Designing an antibody Fv against Anaplasma dihydroneopterin aldolase

Target sequence: MVVRLSIAGLSVYTQIGVYDWEKALKQKVLVNVRLSYPAKSNTICYSLLKKRVIAALEVHGRELLEDVAKDLVGCIVKEHPVVDECIVELSKPAASFMKDSGTSVAVIWRTGDPLGT

Starting Fv: VH: EVQLVESGGGLVQPGGSLRLSCAASGFTFSDYEMNWVRQAPGKGLEWVGEIADELQDGTTHYAESVKGRFTISRDDSKNSLYLQMNSLKTEDTAVYYCARGDEVFSDGTLSYGGFDPWGQGTTVTVSS VL: DIVMTQTPLSLSVTPGQPASISCKSSQSLQFGEGPTRLNWVLQKPGQSPQRLIYEASKRSSGVPDRFSGSGSGTDFTLKISRVEAEDVGVYYCMQSLNSPTFGQGTKLEIK

Here is the predicted structure of the unmutated complex.
Amino acid sequence: MVVRLSIAGLSVYTQIGVYDWEKALKQKVLVNVRLSYPAKSNTICYSLLKKRVIAALEVHGRELLEDVAKDLVGCIVKEHPVVDECIVELSKPAASFMKDSGTSVAVIWRTGDPLGT
Amino acid sequence: EVQLVESGGGLVQPGGSLRLSCAASGFTFSDYEMNWVRQAPGKGLEWVGEIADELQDGTTHYAESVKGRFTISRDDSKNSLYLQMNSLKTEDTAVYYCARGDEVFSDGTLSYGGFDPWGQGTTVTVSS
Amino acid sequence: DIVMTQTPLSLSVTPGQPASISCKSSQSLQFGEGPTRLNWVLQKPGQSPQRLIYEASKRSSGVPDRFSGSGSGTDFTLKISRVEAEDVGVYYCMQSLNSPTFGQGTKLEIK
């Protein structure tokens, strides 16, 4: 029996991007997290997981959304070693002056995958 | 009962300042994103800005039309939201509403419902 | 900014008849497995706005079941199965995926 825990549509304020204006301001990033773990394991607390996701994303100076997602997966998996699948999706909004710009990424981790850099 | 009550509206001259307050009750105020929305006479609704929950250090974002002139703040110990309006223009004349946004933390329930509830509004008139 | 376009802008309905309001967004209001961030708001004459529908199709507490929301992606519809006199007001669609934006509003009147 497997438990699937989802955080869907969490808004997190963080610095992200390669441009100087992105590094100067926190942006509202959308976050989806999905975990799978054995039902016999200790239950992962939904509220504490939200707090850890927010705390992990407060690190400044990151440029690539993919790197943020990889770091978040790493933090979750290290804190919860019972997890055998972790999926993180991040969306950064388009800048008002860069119409049609906007980025999203998904990082999928499963037991046996290397953690990121 | 969840309630939001705005206050502080009034008549002010162009270039003047005014501070609005929103008193919240019936929910854990510090867990929620809070918003200001305005409505000019005879017009539709216009989002003014947002302030994040306490865990996210009350990070703010503003509509371009008010950026640099308006400041949103919150005092979670008083369950209160504020809008400081400086360098007011006649086009800032509107009814100003506070609205409760998304909950960042919940005891297993997430709210993605946009704005609920809305306050009853307070009127700001900017004229000579 | 995400542009929200409502049609019609005005609607006159005989009591007991259905009403339908369309809302189109300039981009998808759903990210991945996250909720669809489309809301319907009613402002009755002389009152503050109130939420009717959230996540495209979920009714707020106390909203009669004659109100229904539908749609996905960029195309959304609010339906009232049988319009009543208390339903008069201005209906707004609103996106909350990023910096919130509203449609122009649809004024509902009774014939």
């Amino acid at each position: 029996m497997v438990v699937r825990l989802s955080i869907a549509g969490l808004s997190v304020y963080t610095q992200i991007g390669v441009y100087d204006w992105e590094k100067a301001l926190k942006q509202k990033v959308l976050v989806n997290v999905r975990l799978s773990y054995p039902a016999k394991s200790n239950t992962i607390c939904y509220s504490l997981l939200k707090k850890r996701v927010i705390a992990a994303l407060e690190v400044h100076g990151r440029e690539l959304l993919e790197d943020v997602a990889k770091d978040l997966v790493g933090c979750i998996v290290k804190e919860h070693p019972v997890v055998d699948e972790c999926i993180v999706e991040l969306s950064k909004p388009a800048a008002s002056f860069m119409k049609d710009s906007g980025t999203s990424v998904a990082v999928i981790w499963r037991t046996g995958d290397p953690l990121g850099t | 009962e969840v309630q939001l009550v705005e206050s502080g509206g009034g008549l002010v001259q162009p270039g003047g300042s005014l501070r609005l307050s929103c008193a919240a009750s019936g929910f854990t105020f510090s867990d929620y994103e809070m918003n200001w929305v305005r409505q000019a006479p005879g017009k539709g609704l216009e989002w003014v800005g947002e302030i994040a929950d306490e865990l996210q250090d009350g990070t703010t974002h503003y509509a371009e039309s008010v950026k640099g002139r308006f400041t949103i703040s919150r005092d979670d110990s008083k369950n209160s939201l504020y809008l400081q309006m400086n360098s007011l223009k006649t086009e800032d004349t509107a009814v100003y509403y506070c609205a409760r946004g998304d909950e960042v933390f919940s005891d297993g329930t997430l709210s993605y419902g946009g704005f609920d509830p809305w306050g009853q509004g307070t009127t700001v008139t900017v004229s000579s | 900014d995400i542009v929200m376009t409502q049609t019609p802008l005005s609607l006159s309905v005989t009591p007991g008849q259905p009403a339908s309001i369309s809302c189109k967004s300039s981009q998808s209001l759903q990210f991945g497995e996250g909720p669809t961030r489309l809301n319907w708001v009613l402002q009755k004459p002389g009152q503050s706005p109130q939420r009717l529908i959230y996540e495209a199709s979920k009714r707020s507490s106390g909203v009669p079941d004659r109100f229904s929301g539908s749609g996905s992606g960029t195309d959304f519809t609010l339906k009232i199965s049988r319009v009543e006199a208390e339903d008069v007001g201005v209906y707004y669609c609103m996106q909350s995926l990023n910096s919130p934006t509203f449609g122009q509003g649809t004024k509902l009147e009774i014939k």

The site on dihydroneopterin aldolase combines strand residues, including Ser6 to Tyr13, Lys28, Leu30 and Glu89 to Ser91, with a helical surface bearing Tyr46, Lys50 and Ile54. Antibody residues are marked heavy-chain or light-chain, and all others belong to the target. Numbering runs sequentially along each chain rather than following an antibody scheme. All structures here are computed, so every effect on binding is a prediction, not a measurement. Each step modifies the best design so far, called the parent.

1. Q: What do heavy-chain T59V and E103A do together with light-chain F31R? A: The variant ranks far lower, and the parent stays. Light-chain Phe31 in CDR-L1 rests against Leu30, Glu89, Leu90, Ser91 and Ser104, and a flexible, charged arginine may cover that patch poorly. The variant has no reliable modeled placement, however, and the other replacements could share the blame.

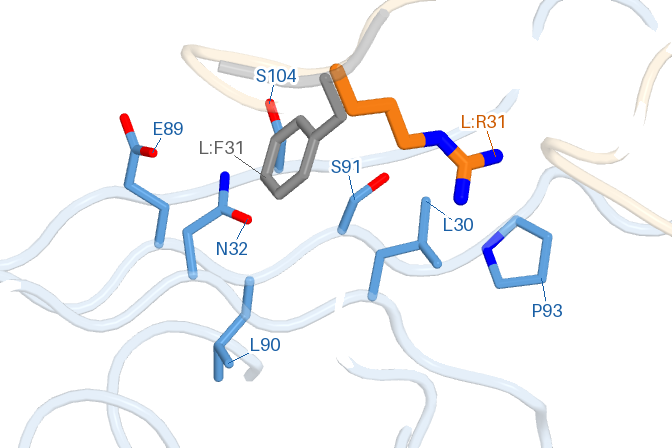
Light-chain F31R is overlaid on the parent's pose near Leu30, Glu89 and Ser91, with the old side chain gray, the new one orange and target residues blue. In every panel, a dashed line is a polar contact in that particular model; the discussion ignores those that don't recur across predictions.

2. Q: How do heavy-chain E33R in CDR-H1 and E50D in CDR-H2 fare? A: They are predicted to destabilize the complex greatly and are dropped. Both original glutamates hydrogen-bond to Tyr13 and form salt bridges with Lys28. The new contacts are uncertain, but arginine could repel the lysine, and the shorter aspartate may not reach it.

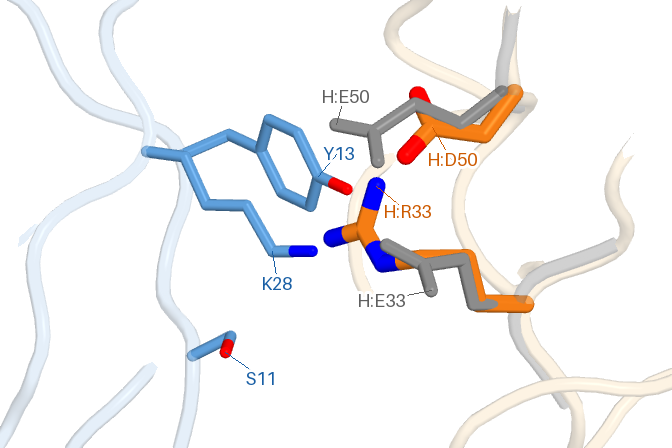
Heavy-chain E33R and E50D are overlaid on the parent's pose beside Tyr13 and Lys28.

3. Q: What follows from heavy-chain S106W with light-chain G34I? A: The pair underperforms in silico and is set aside. Heavy-chain Ser106 in CDR-H3 hydrogen-bonds through its backbone to Ser47, while light-chain Gly34 in CDR-L1 grazes Ala8, Gly9 and Asn32. Bulkier residues may distort these loops, though no dependable structure confirms it.

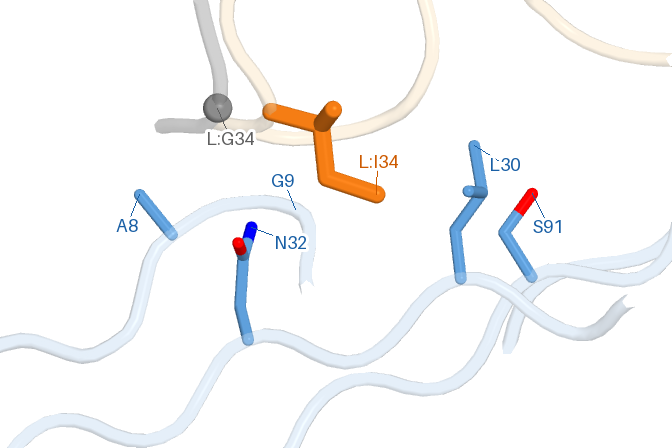
Light-chain G34I appears with Ala8, Gly9 and Asn32.

4. Q: Where do heavy-chain E50T and G108K leave the design? A: It ranks lower, so the parent stands. Threonine cannot reproduce the salt bridge from heavy-chain Glu50 to Lys28, and lysine adds bulk where CDR-H3 skims Tyr46. Either could matter, since the new arrangement is unresolved.

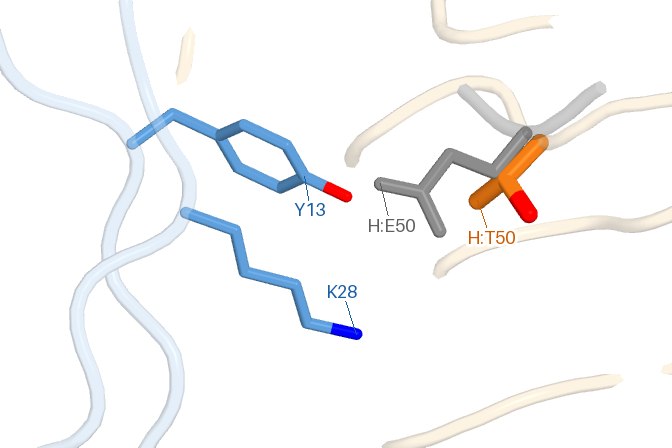
Heavy-chain E50T is shown with Tyr13 and Lys28.

5. Q: What is the effect of heavy-chain T59Y plus light-chain G32H? A: It is predicted to be severely damaging, and neither is kept. Heavy-chain Thr59 in CDR-H2 lies against Tyr13 and Lys26, and light-chain Gly32 just reaches Asn32 and Glu89. Rings may crowd these positions, although the variant cannot be placed with confidence.

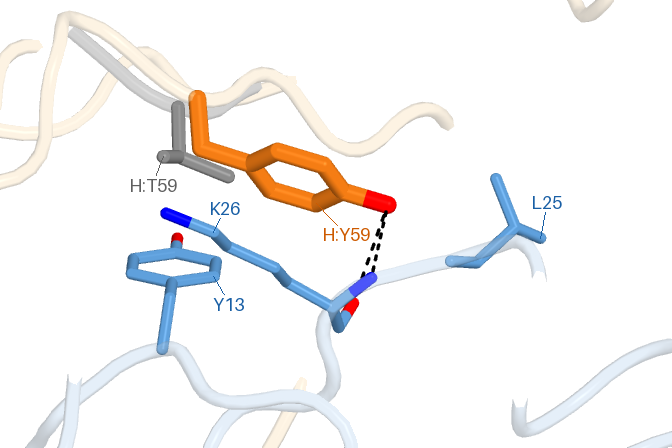
Heavy-chain T59Y is drawn with Tyr13, Leu25 and Lys26.

6. Q: How does heavy-chain V104W perform alongside light-chain F31V and G32D? A: The trio underperforms badly in silico and is discarded. Tryptophan may be too large where heavy-chain Val104 in CDR-H3 meets Leu10. Meanwhile, CDR-L1 loses its aromatic ring and gains a negative charge near Glu89. Without a trustworthy pose, these remain possible causes only.

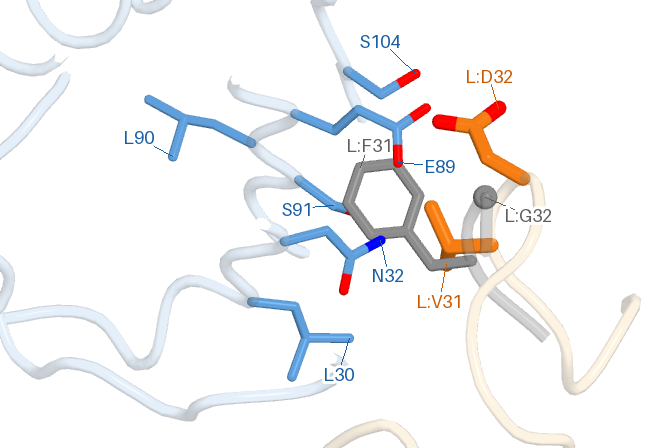
Light-chain F31V and G32D are overlaid on the parent's pose near Leu30, Asn32 and Glu89.

7. Q: What happens with heavy-chain V104D and light-chain F31S? A: They are predicted to destabilize the complex, leaving the parent in place. Both put polar groups where hydrophobic side chains pack, against Leu10 and the Leu30 patch respectively. Lost nonpolar contact is a plausible explanation, but the new geometry is unclear.

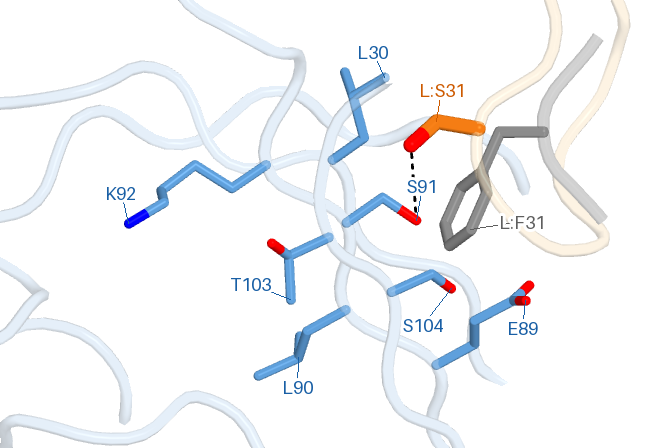
Light-chain F31S appears with Leu30, Glu89, Leu90 and Ser91.

8. Q: How do heavy-chain D107Y and Y112L combine with light-chain F31Y? A: The design ranks far lower and is not retained. In CDR-H3, heavy-chain Asp107 has no lasting contact, but heavy-chain Tyr112 covers Ala8 and Gly9 and hydrogen-bonds to the Ala8 backbone, which a leucine side chain cannot do. The variant's placement is uncertain, and the hydroxyl added by light-chain F31Y cannot be judged separately.

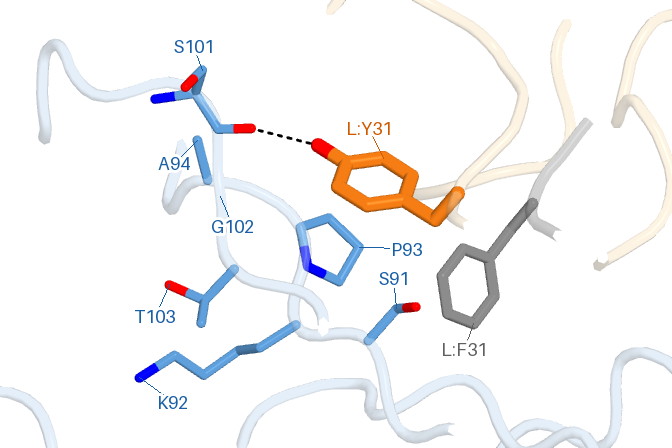
Light-chain F31Y is shown with Ser91, Pro93 and Ser101.

9. Q: What comes of light-chain F31Y, G34T and R37V, all in CDR-L1? A: They are predicted to be highly damaging, and the parent remains. Valine cannot make the hydrogen bond from light-chain Arg37 to the Gly9 backbone, while the other replacements add bulk beside the strands. No convincing pose emerges to distinguish these effects.

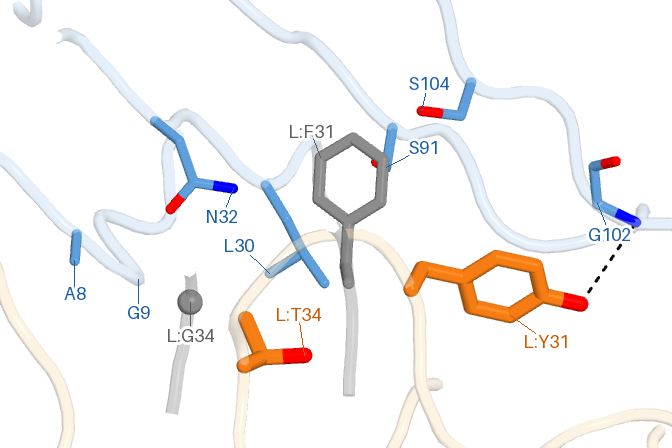
Light-chain F31Y and G34T are drawn with Ala8, Gly9, Leu30 and Asn32.

10. Q: How does the design respond to heavy-chain A52D, D107P and G108R? A: It underperforms heavily in silico, so all three are dropped. Heavy-chain Ala52 in CDR-H2 sits against Tyr13, where burying a charge could be costly. Proline and arginine may also reshape CDR-H3 near Tyr46, though the model is too uncertain to tell.

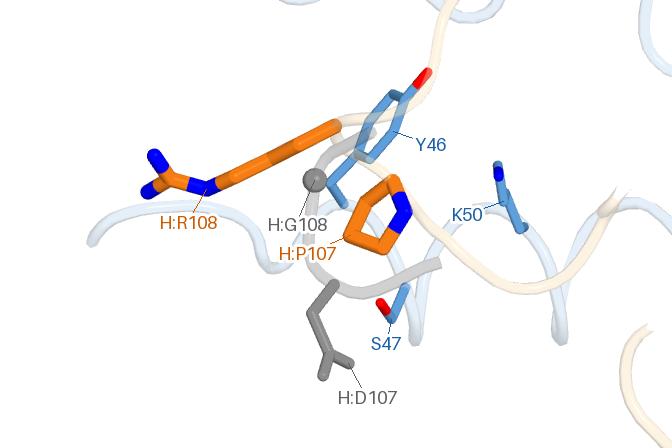
Heavy-chain D107P and G108R are overlaid on the parent's pose near Tyr46, Ser47 and Lys50.

11. Q: What do light-chain R37F, S60A and N98D do? A: They are predicted to stabilize the complex greatly, and this variant becomes the parent. Light-chain position 37 trades its hydrogen bond to Gly9 for packing against Gly9 and Leu30, a surface that plausibly suits a flat, nonpolar ring. Light-chain position 60 in CDR-L2 has no persistent contact before or after, and light-chain position 98 in CDR-L3 loses a marginal one with Pro93. Elsewhere, heavy-chain Glu103 gains a salt bridge to Lys50, and heavy-chain Gly108 and Thr109 engage Ser6. Heavy-chain Glu33 loses its bridge to Lys28, and heavy-chain His61 and Tyr112 lose side-chain hydrogen bonds. The new ring is the likeliest contributor, but it is not tested alone.

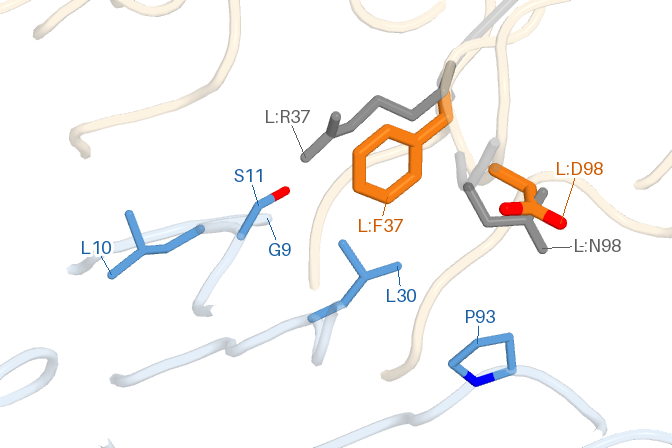
Light-chain R37F and N98D appear with Gly9, Leu30 and Pro93.

12. Q: How do heavy-chain L55Y and G108F compare with this parent? A: The variant ranks far lower and is abandoned. Heavy-chain Leu55 in CDR-H2 nestles against Lys51 and Ile54, and heavy-chain Gly108 pairs backbone to backbone with Ser6. Aromatic bulk may disrupt either close fit, although the resulting contacts are unknown.

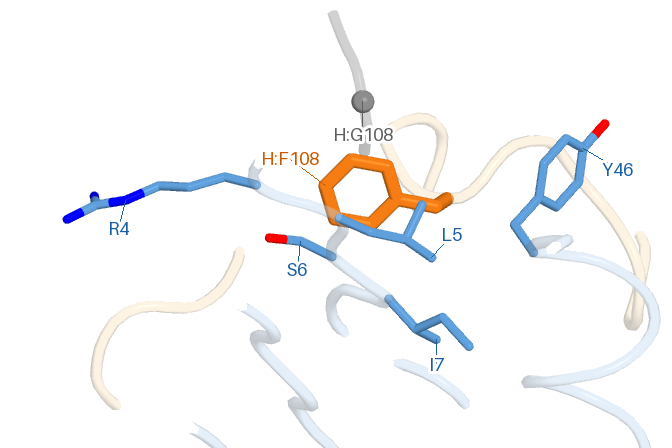
Heavy-chain G108F is overlaid on the parent's pose beside Ser6, Ile7 and Tyr46.

13. Q: What results from heavy-chain D57E with light-chain T36S? A: The pair is predicted to be advantageous, and both join the parent. Heavy-chain Asp57 in CDR-H2 only brushes Lys26, whereas glutamate forms a salt bridge with it, probably thanks to its extra methylene. Light-chain position 36 makes no consistent contact either way, but could act indirectly. Its neighbor, light-chain Phe37, now also reaches Ala8. Heavy-chain Gly108 gains a backbone hydrogen bond to Tyr46, and heavy-chain Tyr112 takes over from heavy-chain Leu110 against Ile7.

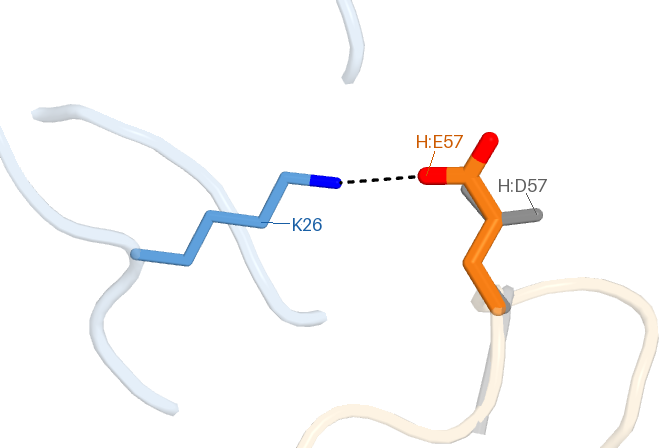
Heavy-chain D57E is shown with Lys26.

14. Q: How do heavy-chain S111G and Y112G in CDR-H3 fare? A: They are predicted to destabilize the complex sharply, and the parent is kept. Heavy-chain position 111 grazes Ala8 before and after. Heavy-chain position 112, however, loses its packing against Ile7, Gly9 and Leu10 and its backbone hydrogen bond with Ala8. Other heavy-chain packing against Lys28 and Ser6 also disappears, although light-chain Leu97 gains contact with Leu30. The missing ring and a more flexible loop may both contribute.

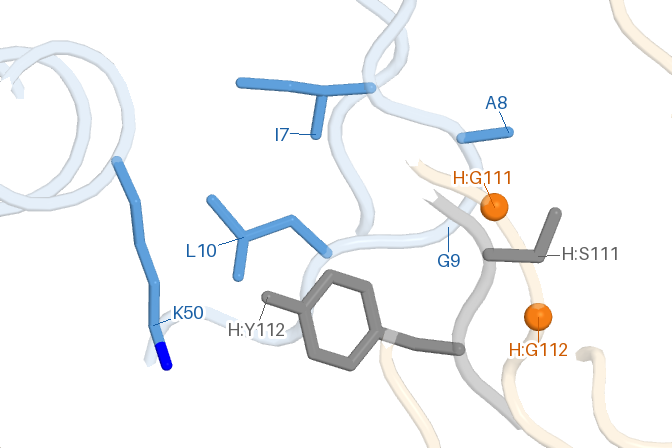
Heavy-chain S111G and Y112G are drawn with Ile7, Ala8, Gly9 and Leu10.

The best design comes from step 13 and ranks far higher than the start, with a confidently modeled interface. It carries heavy-chain D57E and light-chain T36S, R37F, S60A and N98D.

Final Fv: VH: EVQLVESGGGLVQPGGSLRLSCAASGFTFSDYEMNWVRQAPGKGLEWVGEIADELQEGTTHYAESVKGRFTISRDDSKNSLYLQMNSLKTEDTAVYYCARGDEVFSDGTLSYGGFDPWGQGTTVTVSS VL: DIVMTQTPLSLSVTPGQPASISCKSSQSLQFGEGPSFLNWVLQKPGQSPQRLIYEASKRASGVPDRFSGSGSGTDFTLKISRVEAEDVGVYYCMQSLDSPTFGQGTKLEIK

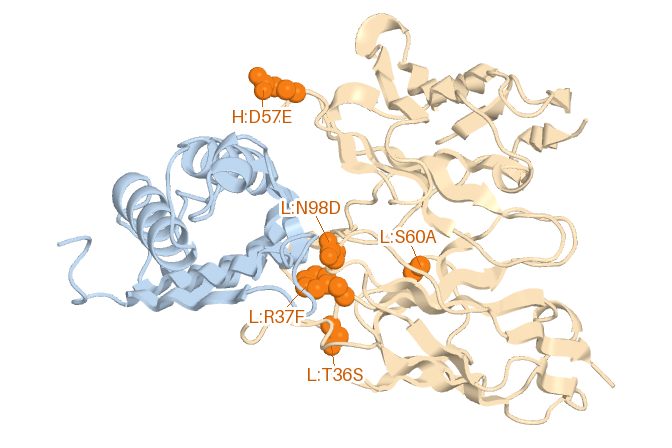
The final complex shows the target in pale blue and the Fv in pale orange, with side chains that differ from the start as orange spheres.

For this target, the predictions favor aromatic side chains against the strands: light-chain Phe31 on the patch around Leu30 and Leu90, light-chain Phe37 on Ala8 and Gly9, and heavy-chain Tyr112 on Ile7, Gly9 and Leu10. They also favor acids that reach the target's lysines, with heavy-chain Glu50 meeting Lys28, heavy-chain Glu57 meeting Lys26, and heavy-chain Asp53 and Glu103 meeting Lys50. Heavy-chain Glu33, Glu50 and Gln56 supply hydrogen bonds at Tyr13, heavy-chain Leu55 provides nonpolar contact with the helix, and the CDR-H3 backbone pairs with Ser6 and Ala8.

The predictions disfavor removing the rings at light-chain 31 and heavy-chain 112, altering the acids near Lys28, and enlarging small residues at heavy-chain 52, 59 and 108 or light-chain 32 and 34. Because every step combines replacements, each preference at a single position remains an inference.